The surface this nanobody covers spans helix, strands and loops, with greasy side chains lying beside charged ones. It belongs to a KilA-N DNA-binding domain-containing protein from Spiribacter, and the sequence here may be just one domain.

Target: MNPPGTALYRHRGVDVATLRQLDQWAAAPKGTAFRAFKRCQAGLVEERDFFVEPIDAPSDAAAAALIERLRADGRLYPSSHVAILLSRAACSRLQVMPGSDGR

Starting nanobody: EVQLQASGGGLVQPGGSLRLSCAASGITGSRPRTSWYRQAPGKQREVVATISTSGRTTYQDSVEGRFTISRDMAKNTVYLQMNSLKPEDTAVYFCNAWVLDGPEGFYWGQGTQVTVSS

In silico complex, binder last:
Amino acid sequence: MNPPGTALYRHRGVDVATLRQLDQWAAAPKGTAFRAFKRCQAGLVEERDFFVEPIDAPSDAAAAALIERLRADGRLYPSSHVAILLSRAACSRLQVMPGSDGR
Amino acid sequence: EVQLQASGGGLVQPGGSLRLSCAASGITGSRPRTSWYRQAPGKQREVVATISTSGRTTYQDSVEGRFTISRDMAKNTVYLQMNSLKPEDTAVYFCNAWVLDGPEGFYWGQGTQVTVSS
């Protein structure tokens, strides 16, 4: 089920979700949402459809606070070095589902 | 594999200018998000300027109006034009790129020393 409105975070005035949230919502294995993002990325625009925040060097204090909250809520994989934050529209475009083709 | 080569550092007097270059190889098709960081002795590395995948630029407050980040897509090179240099700009400067060519995405160049002194 993508994207439930009650589980989104706020970043730079936009409701966003993480790739791990998309995997969790779709009951899909780790990496499924990332492969969908990679497939769609040529049609996605940074600062409109997605945001990138380095986990160890966030862009400002608000980003740092969001990353702490995402980590505490289990929304980031422990192996992640970046938080890729997707708008509601971008989440819908990725169409992450169990068993989906993540080419 | 993605590799970044930073160059253009040197010794300049206060008020002088330098242009740093970050040349990238191994990038396949995607427009990278590129940042310049700097690290002065005994200080933490800090972000100085960023050019996003969409081409938007952001700057640390202390350098805005003096530094300009730009990208030459044909050369896969990002520049940092540094004008009106001050002694407090003395640091090792590093470039960093985020590209969606692999699972990690972040790549760092070697540092280039900038020294501003009379």

Every structure, gain, loss and tie below is computed rather than measured. Numbering runs sequentially along each chain, with no antibody scheme. Swapped residues always belong to the nanobody, whose binding loops are CDR1, CDR2 and CDR3. Each variant is built on, and compared with, the best design so far.

In CDR1, Arg33 rests on target Val52 and forms a salt bridge with Glu46. CDR2's Ser54 grazes target residues 45 to 47, and CDR3's Phe106 lies against target Pro54 and Val82. Do proline in place of Arg33, alanine in place of Ser54 and tyrosine in place of Phe106 undermine the starting design?

Result: Yes, predicted binding falls sharply, and no reliable pose emerges. Losing the salt bridge is a plausible cause, though the swaps cannot be separated.

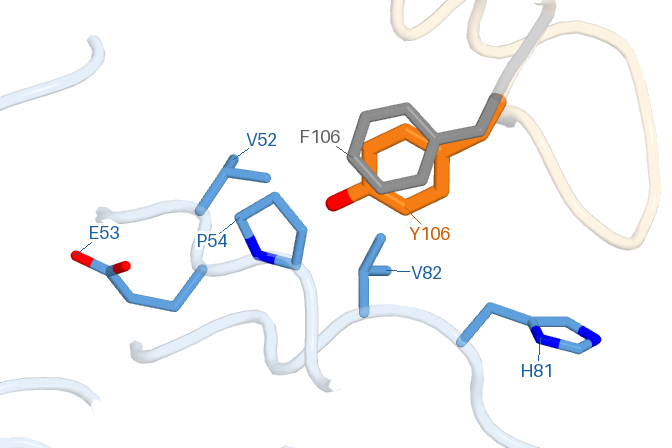
Tyrosine in place of Phe106, overlaid on the earlier pose near target Pro54 and Val82, with the old side chain gray, the new one orange and target residues blue. Dashes in these pictures mark polar contacts in a single prediction; the text follows the consensus of the predictions, so the two can differ.

CDR2's Thr58 has no steady partner. Is the interaction likely to be reinforced by arginine in place of Thr58 and leucine in place of Phe106, the neighbour of target Pro54 and Val82?

Result: Yes, likely reinforced, and greatly. Both swaps carry forward. Arg58 forms a salt bridge with target Glu47, despite the like charge of nearby Arg12. Leu106 adds target His81 to its contacts, while the nanobody's Trp98 reaches target Val82. Charge pairing and a snugger CDR3 may both contribute.

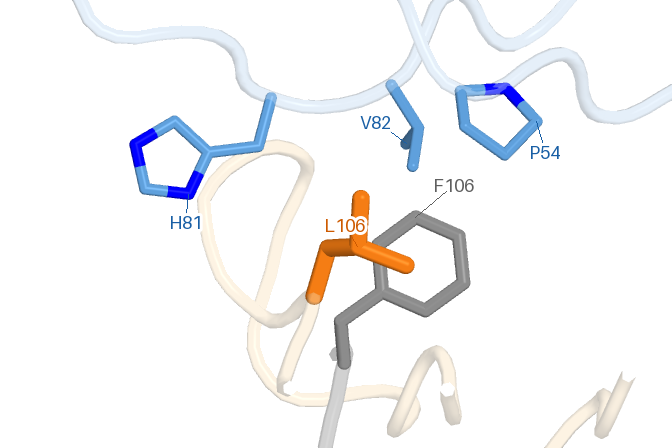
Leucine in place of Phe106, beside target Pro54, His81 and Val82.

CDR2's Arg56 leans on target Glu47, the partner of Arg58. Is complex formation favoured or disfavoured by aspartate in place of Arg56 and methionine in place of Arg58?

Result: Neither, by prediction, so neither swap is kept. Asp56 finds no steady partner, Met58 rests on target Glu47, and the nanobody's Thr53 loses its hydrogen bonds to target Glu46. Relief from repulsion by target Arg12 may offset the losses.

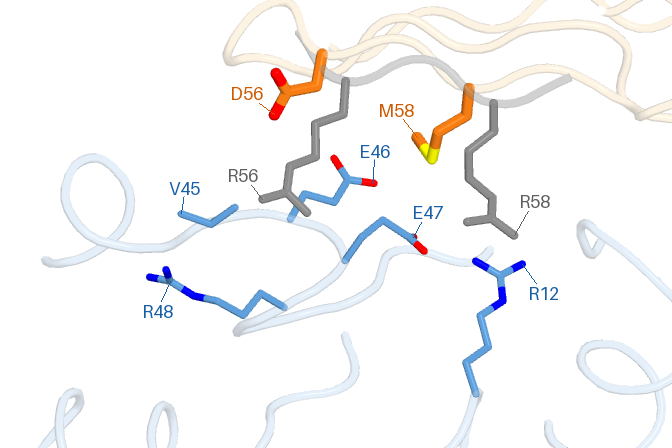
Aspartate in place of Arg56 and methionine in place of Arg58, near target Arg12, Glu46 and Glu47.

CDR2's Ser52 and Arg56 touch target Glu46 and Glu47 respectively, while CDR3's Glu104 hydrogen-bonds to target Ser79 and His81. Do alanine in place of Ser52, threonine in place of Arg56 and glycine in place of Glu104 undermine the design?

Result: No, they are predicted to build on it, and all are kept. Ala52 and Thr56 preserve the packing. Gly104 lets go, but the nanobody's Leu100 gains target Phe34 and Phe37. A more flexible CDR3 may settle better against the helix.

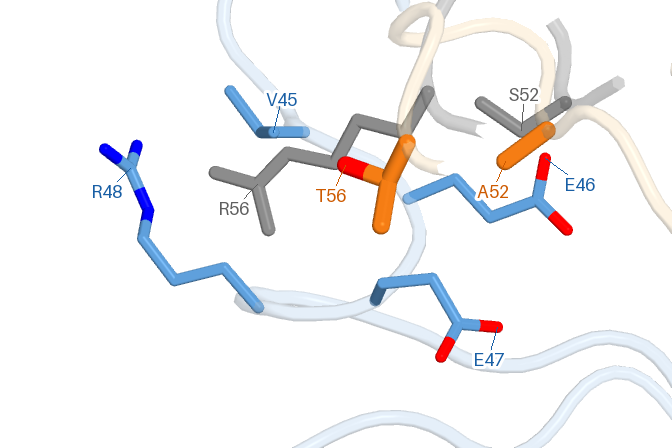
Alanine in place of Ser52 and threonine in place of Arg56, beside target Glu46 and Glu47.

CDR2's Thr53 hydrogen-bonds to target Glu46, and CDR3's Val99 has no lasting contact. Is the interaction likely to be reinforced by serine in place of Thr53 and aspartate in place of Val99?

Result: No, likely weakened. Ser53 keeps the bonds and Asp99 stays unpartnered. New polar contacts appear elsewhere, but Trp98 loses target Phe50 and Leu100 loses target Phe34. The added charge may unsettle CDR3.

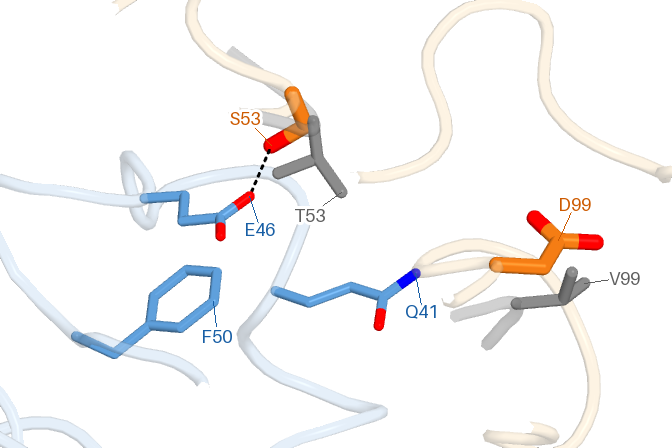
Serine in place of Thr53 and aspartate in place of Val99, with target Gln41, Glu46 and Phe50.

Arg33 holds target Glu46 and the backbone of Val52, while Arg58 now lies against target Arg12. Do serine in place of Arg33 and tyrosine in place of Arg58 favour or disfavour the complex?

Result: It is strongly disfavoured in the prediction, with no dependable pose. Methionine was tolerated at 58, so suspicion falls on Ser33, which is short and uncharged.

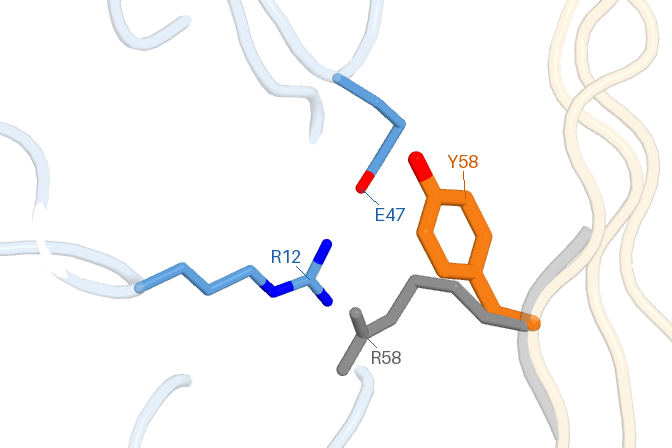
Tyrosine in place of Arg58, overlaid on the earlier pose near target Arg12 and Glu47.

CDR3's Leu100 covers target Phe34, Phe37, Lys38 and Gln41, and Leu106 touches target Pro54 and Val82. Do isoleucine in place of Leu100 and phenylalanine in place of Leu106 undermine that fit?

Result: Yes, the modelled loss is large. Both keep the same partners, although Trp98 loses target Val82. The contacts do little to explain so steep a drop.

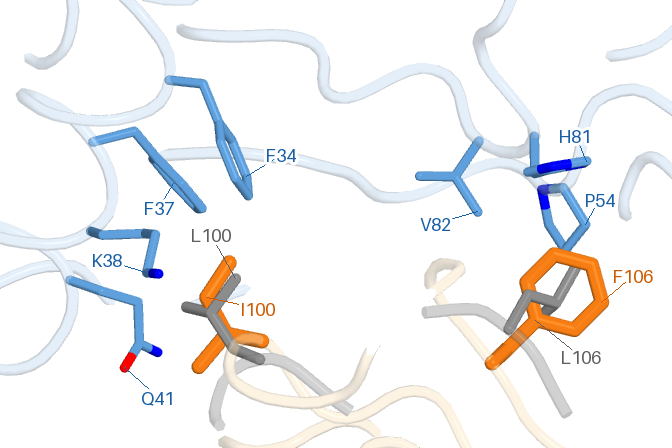
Isoleucine in place of Leu100 and phenylalanine in place of Leu106, near target Phe34, Phe37, Pro54 and Val82.

CDR3's Trp98 spans target Phe37, Phe50, Val52, Val82 and Ile84, while Ala52 touches target Glu46. Are phenylalanine in place of Ala52 and leucine in place of Trp98 likely to reinforce the interaction?

Result: No, it is likely much weaker. The pose shifts, Leu98 reaches only target Val52, and CDR2's hydrogen bonds to target Glu46 disappear. Leucine seems too small for the hydrophobic patch, and Phe52 may crowd the target glutamates it now touches.

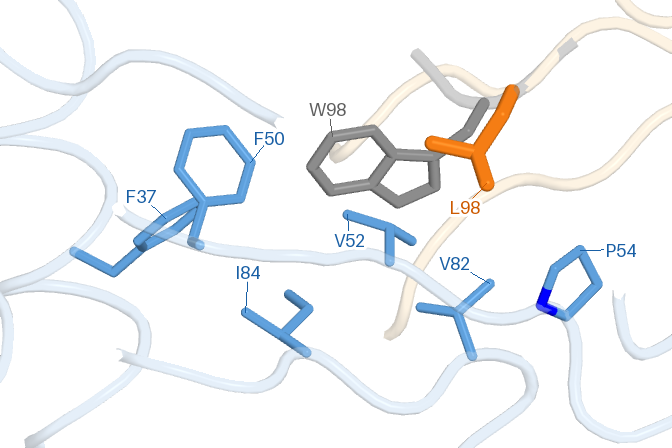
Leucine in place of Trp98, with target Phe37, Phe50, Val52, Val82 and Ile84.

Between Trp98 on that patch and Leu106 on target Pro54 and Val82, Gly102 makes a backbone hydrogen bond to target Lys38. Is the complex favoured or disfavoured by glutamate in place of Trp98, glutamate in place of Gly102 and tyrosine in place of Leu106?

Result: Heavily disfavoured, as computed. Glu98 touches only target Val82, Glu102 meets target Phe34, and Tyr106 hydrogen-bonds to target Asp56. CDR2 again loses its bonds to target Glu46. Putting a charge on a greasy surface probably costs more than new polar contacts repay.

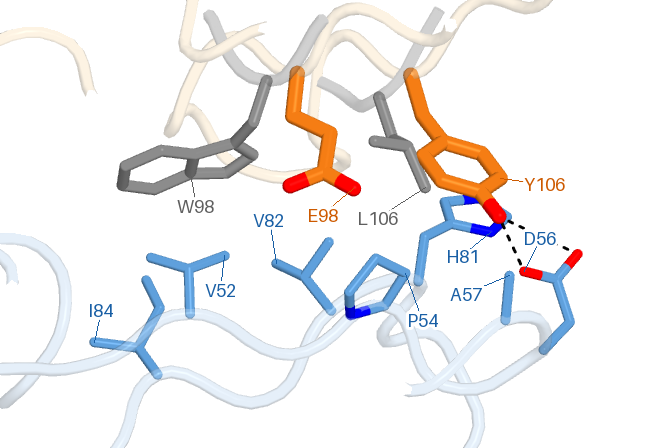
Glutamate in place of Trp98 and tyrosine in place of Leu106, near target Pro54, Asp56 and Val82.

Do isoleucine in place of Arg33, which grips target Glu46 and Val52, and asparagine in place of Gly102, which bonds to target Lys38, undermine the design?

Result: Yes, severely in the prediction, leaving no trustworthy pose. Isoleucine offers greasy bulk but presumably cannot replace arginine's charge and hydrogen bonding.

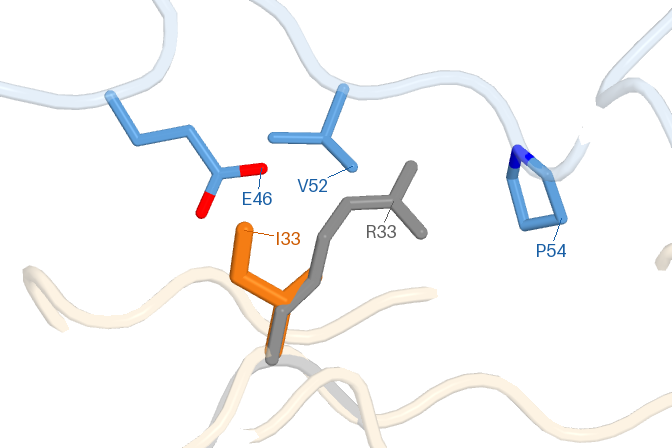
Isoleucine in place of Arg33, overlaid on the earlier pose near target Glu46 and Val52.

Is the interaction likely to be reinforced by glycine in place of Arg58, beside target Arg12, and glutamate in place of Leu106, on target Pro54 and Val82?

Result: No, it is likely far weaker, and the pose becomes uncertain. Glutamate is a poor match for those nonpolar partners, and glycine may also loosen CDR2.

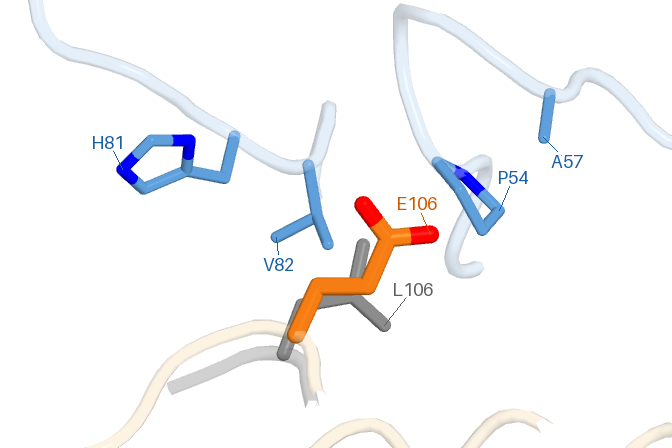
Glutamate in place of Leu106, overlaid on the earlier pose near target Pro54 and Val82.

Ala52 touches target Glu46, Ser54 bonds to that glutamate's backbone, and Trp98 covers the hydrophobic patch. Do tyrosine in place of Ala52, histidine in place of Ser54 and leucine in place of Trp98 favour or disfavour the complex?

Result: It is predicted to be strongly disfavoured. The pose moves, Tyr52 touches target Glu46 and Glu47, His54 loses contact, and Leu98 keeps only target Val52. Crowding at 52 and underfilling at 98 are again both suspects.

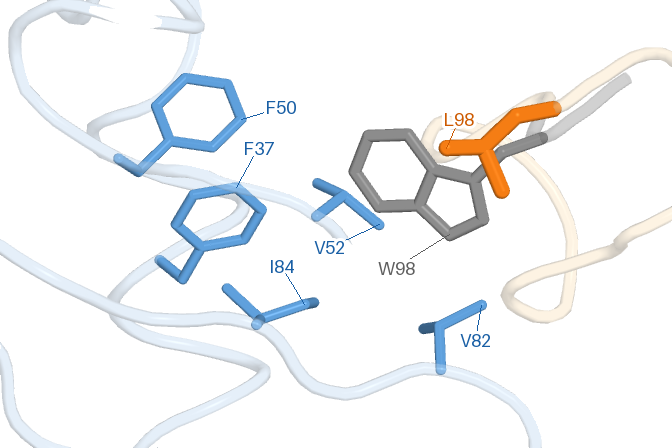
Leucine in place of Trp98, near target Phe37, Phe50 and Val52.

Arg33 and Ala52 both meet target Glu46, and Thr56 meets target Glu47. Do leucine in place of Arg33, arginine in place of Ala52 and asparagine in place of Thr56 undermine this arrangement?

Result: Yes, expected binding drops steeply, with no convincing pose. An arginine at 52 apparently cannot stand in for the one at 33.

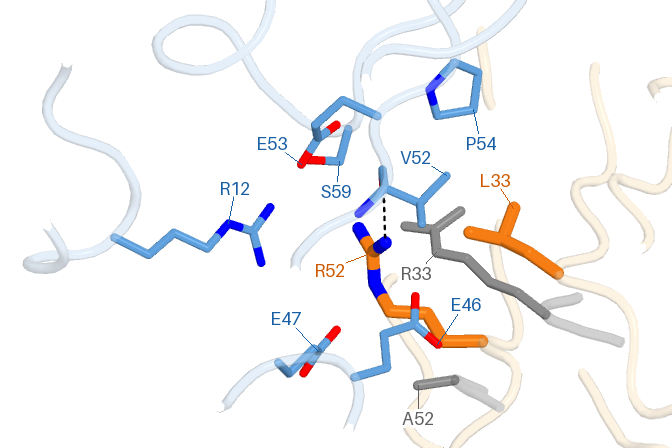
Leucine in place of Arg33 and arginine in place of Ala52, with target Glu46, Glu47 and Val52.

Thr53 bonds to target Glu46, Leu100 lies along the target helix, and CDR3's Gly105 has no steady partner. Is the interaction likely to be reinforced by serine in place of Thr53, proline in place of Leu100 and isoleucine in place of Gly105?

Result: Yes, likely reinforced, and all carry forward. Ser53 keeps its bonds, Pro100 touches only target Gln41, and Ile105 gains target His81. In CDR1, Ser30 bonds to target Gln41 and Arg33 adds a salt bridge to target Glu47. Serine at 53 also appeared in a weaker variant, so the gain may come from a stiffer, better-packed CDR3.

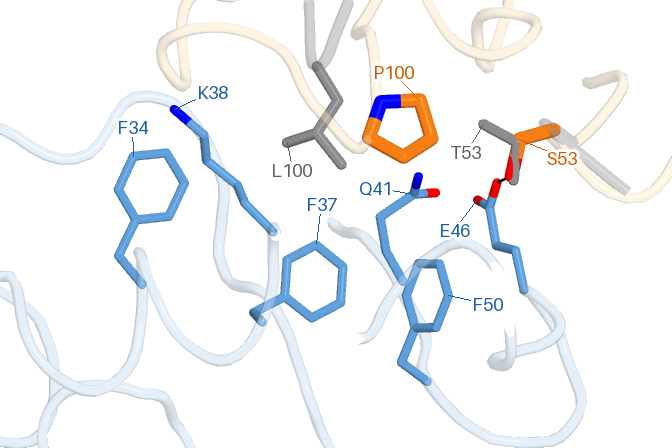
Serine in place of Thr53 and proline in place of Leu100, near target Phe37, Gln41 and Glu46.

Ser54 bonds to the backbone of target Glu46, and Ile105 rests on target His81. Is the complex favoured or disfavoured by asparagine in place of Ser54 and threonine in place of Ile105?

Result: Disfavoured, by prediction. Asn54 only brushes target Val45 and Glu46, Thr105 stays on target His81, and Trp98 loses target Phe50. The missing hydrogen bond and a less greasy residue at 105 may share the cost.

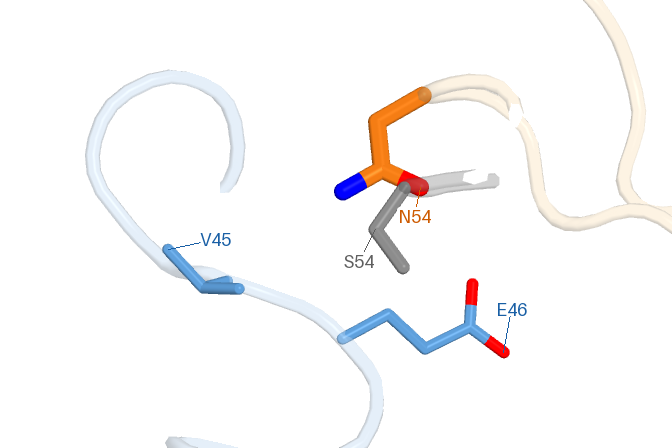
Asparagine in place of Ser54, beside target Val45 and Glu46.

Ser54 bonds to target Glu46, Gly102 to target Lys38, and Leu106 nestles among target Pro54, His81 and Val82. Do tyrosine in place of Ser54, arginine in place of Gly102 and phenylalanine in place of Leu106 undermine the design?

Result: No, the variant keeps pace in the prediction, though it is not adopted. Tyr54 lies on target Val45, Arg102 has no steady partner, and Phe106 spreads onto target Val52 and Glu53. New packing may balance lost hydrogen bonds.

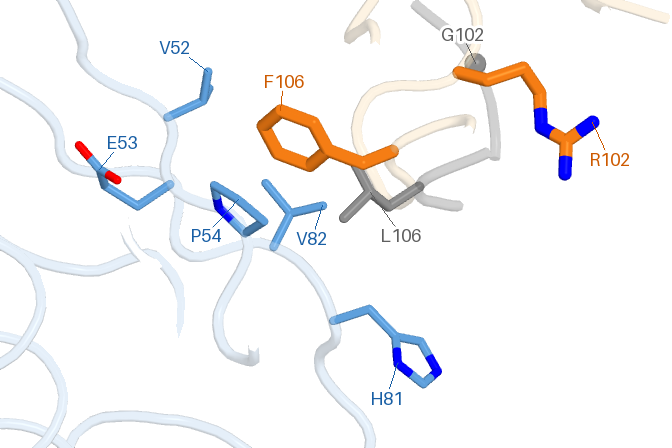
Arginine in place of Gly102 and phenylalanine in place of Leu106, with target Val52, Glu53, Pro54 and Val82.

The best design overall carries Ala52, Ser53, Thr56, Arg58, Pro100, Gly104, Ile105 and Leu106. It is predicted to bind far better than the start, with a confidently modelled interface.

Final nanobody: EVQLQASGGGLVQPGGSLRLSCAASGITGSRPRTSWYRQAPGKQREVVATIASSGTTRYQDSVEGRFTISRDMAKNTVYLQMNSLKPEDTAVYFCNAWVPDGPGILYWGQGTQVTVSS

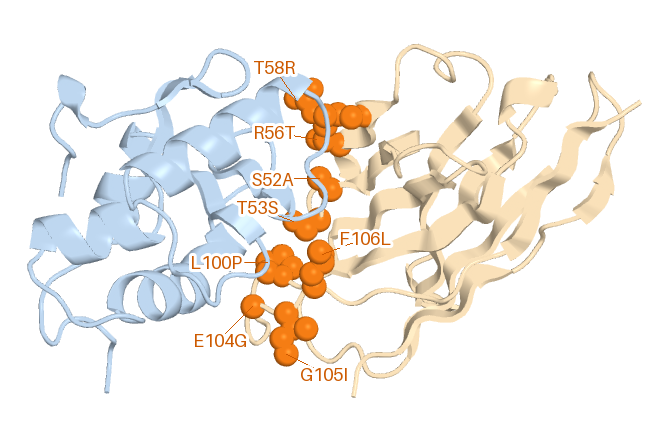
The final complex, with the target pale blue, the nanobody pale orange and the changed side chains as orange spheres.

The predictions favour a binder that serves both an acidic loop and a hydrophobic patch. For target Glu46 and Glu47, they favour arginine at 33, a small residue at 52 and a hydroxyl at 53. Arg58 also pairs with target Glu47, though it appears replaceable. For target Phe37, Phe50, Val52, Val82 and Ile84, they favour tryptophan's broad ring at 98. Nonpolar side chains at 105 and 106 suit target His81, Pro54 and Val82, with phenylalanine at 106 tolerated in some settings. Proline at 100 can sit against target Gln41.

The changes to avoid, though each was seen only alongside others, are removing Arg33, shrinking Trp98, adding bulk at 52, and placing acidic side chains at 98 or 106.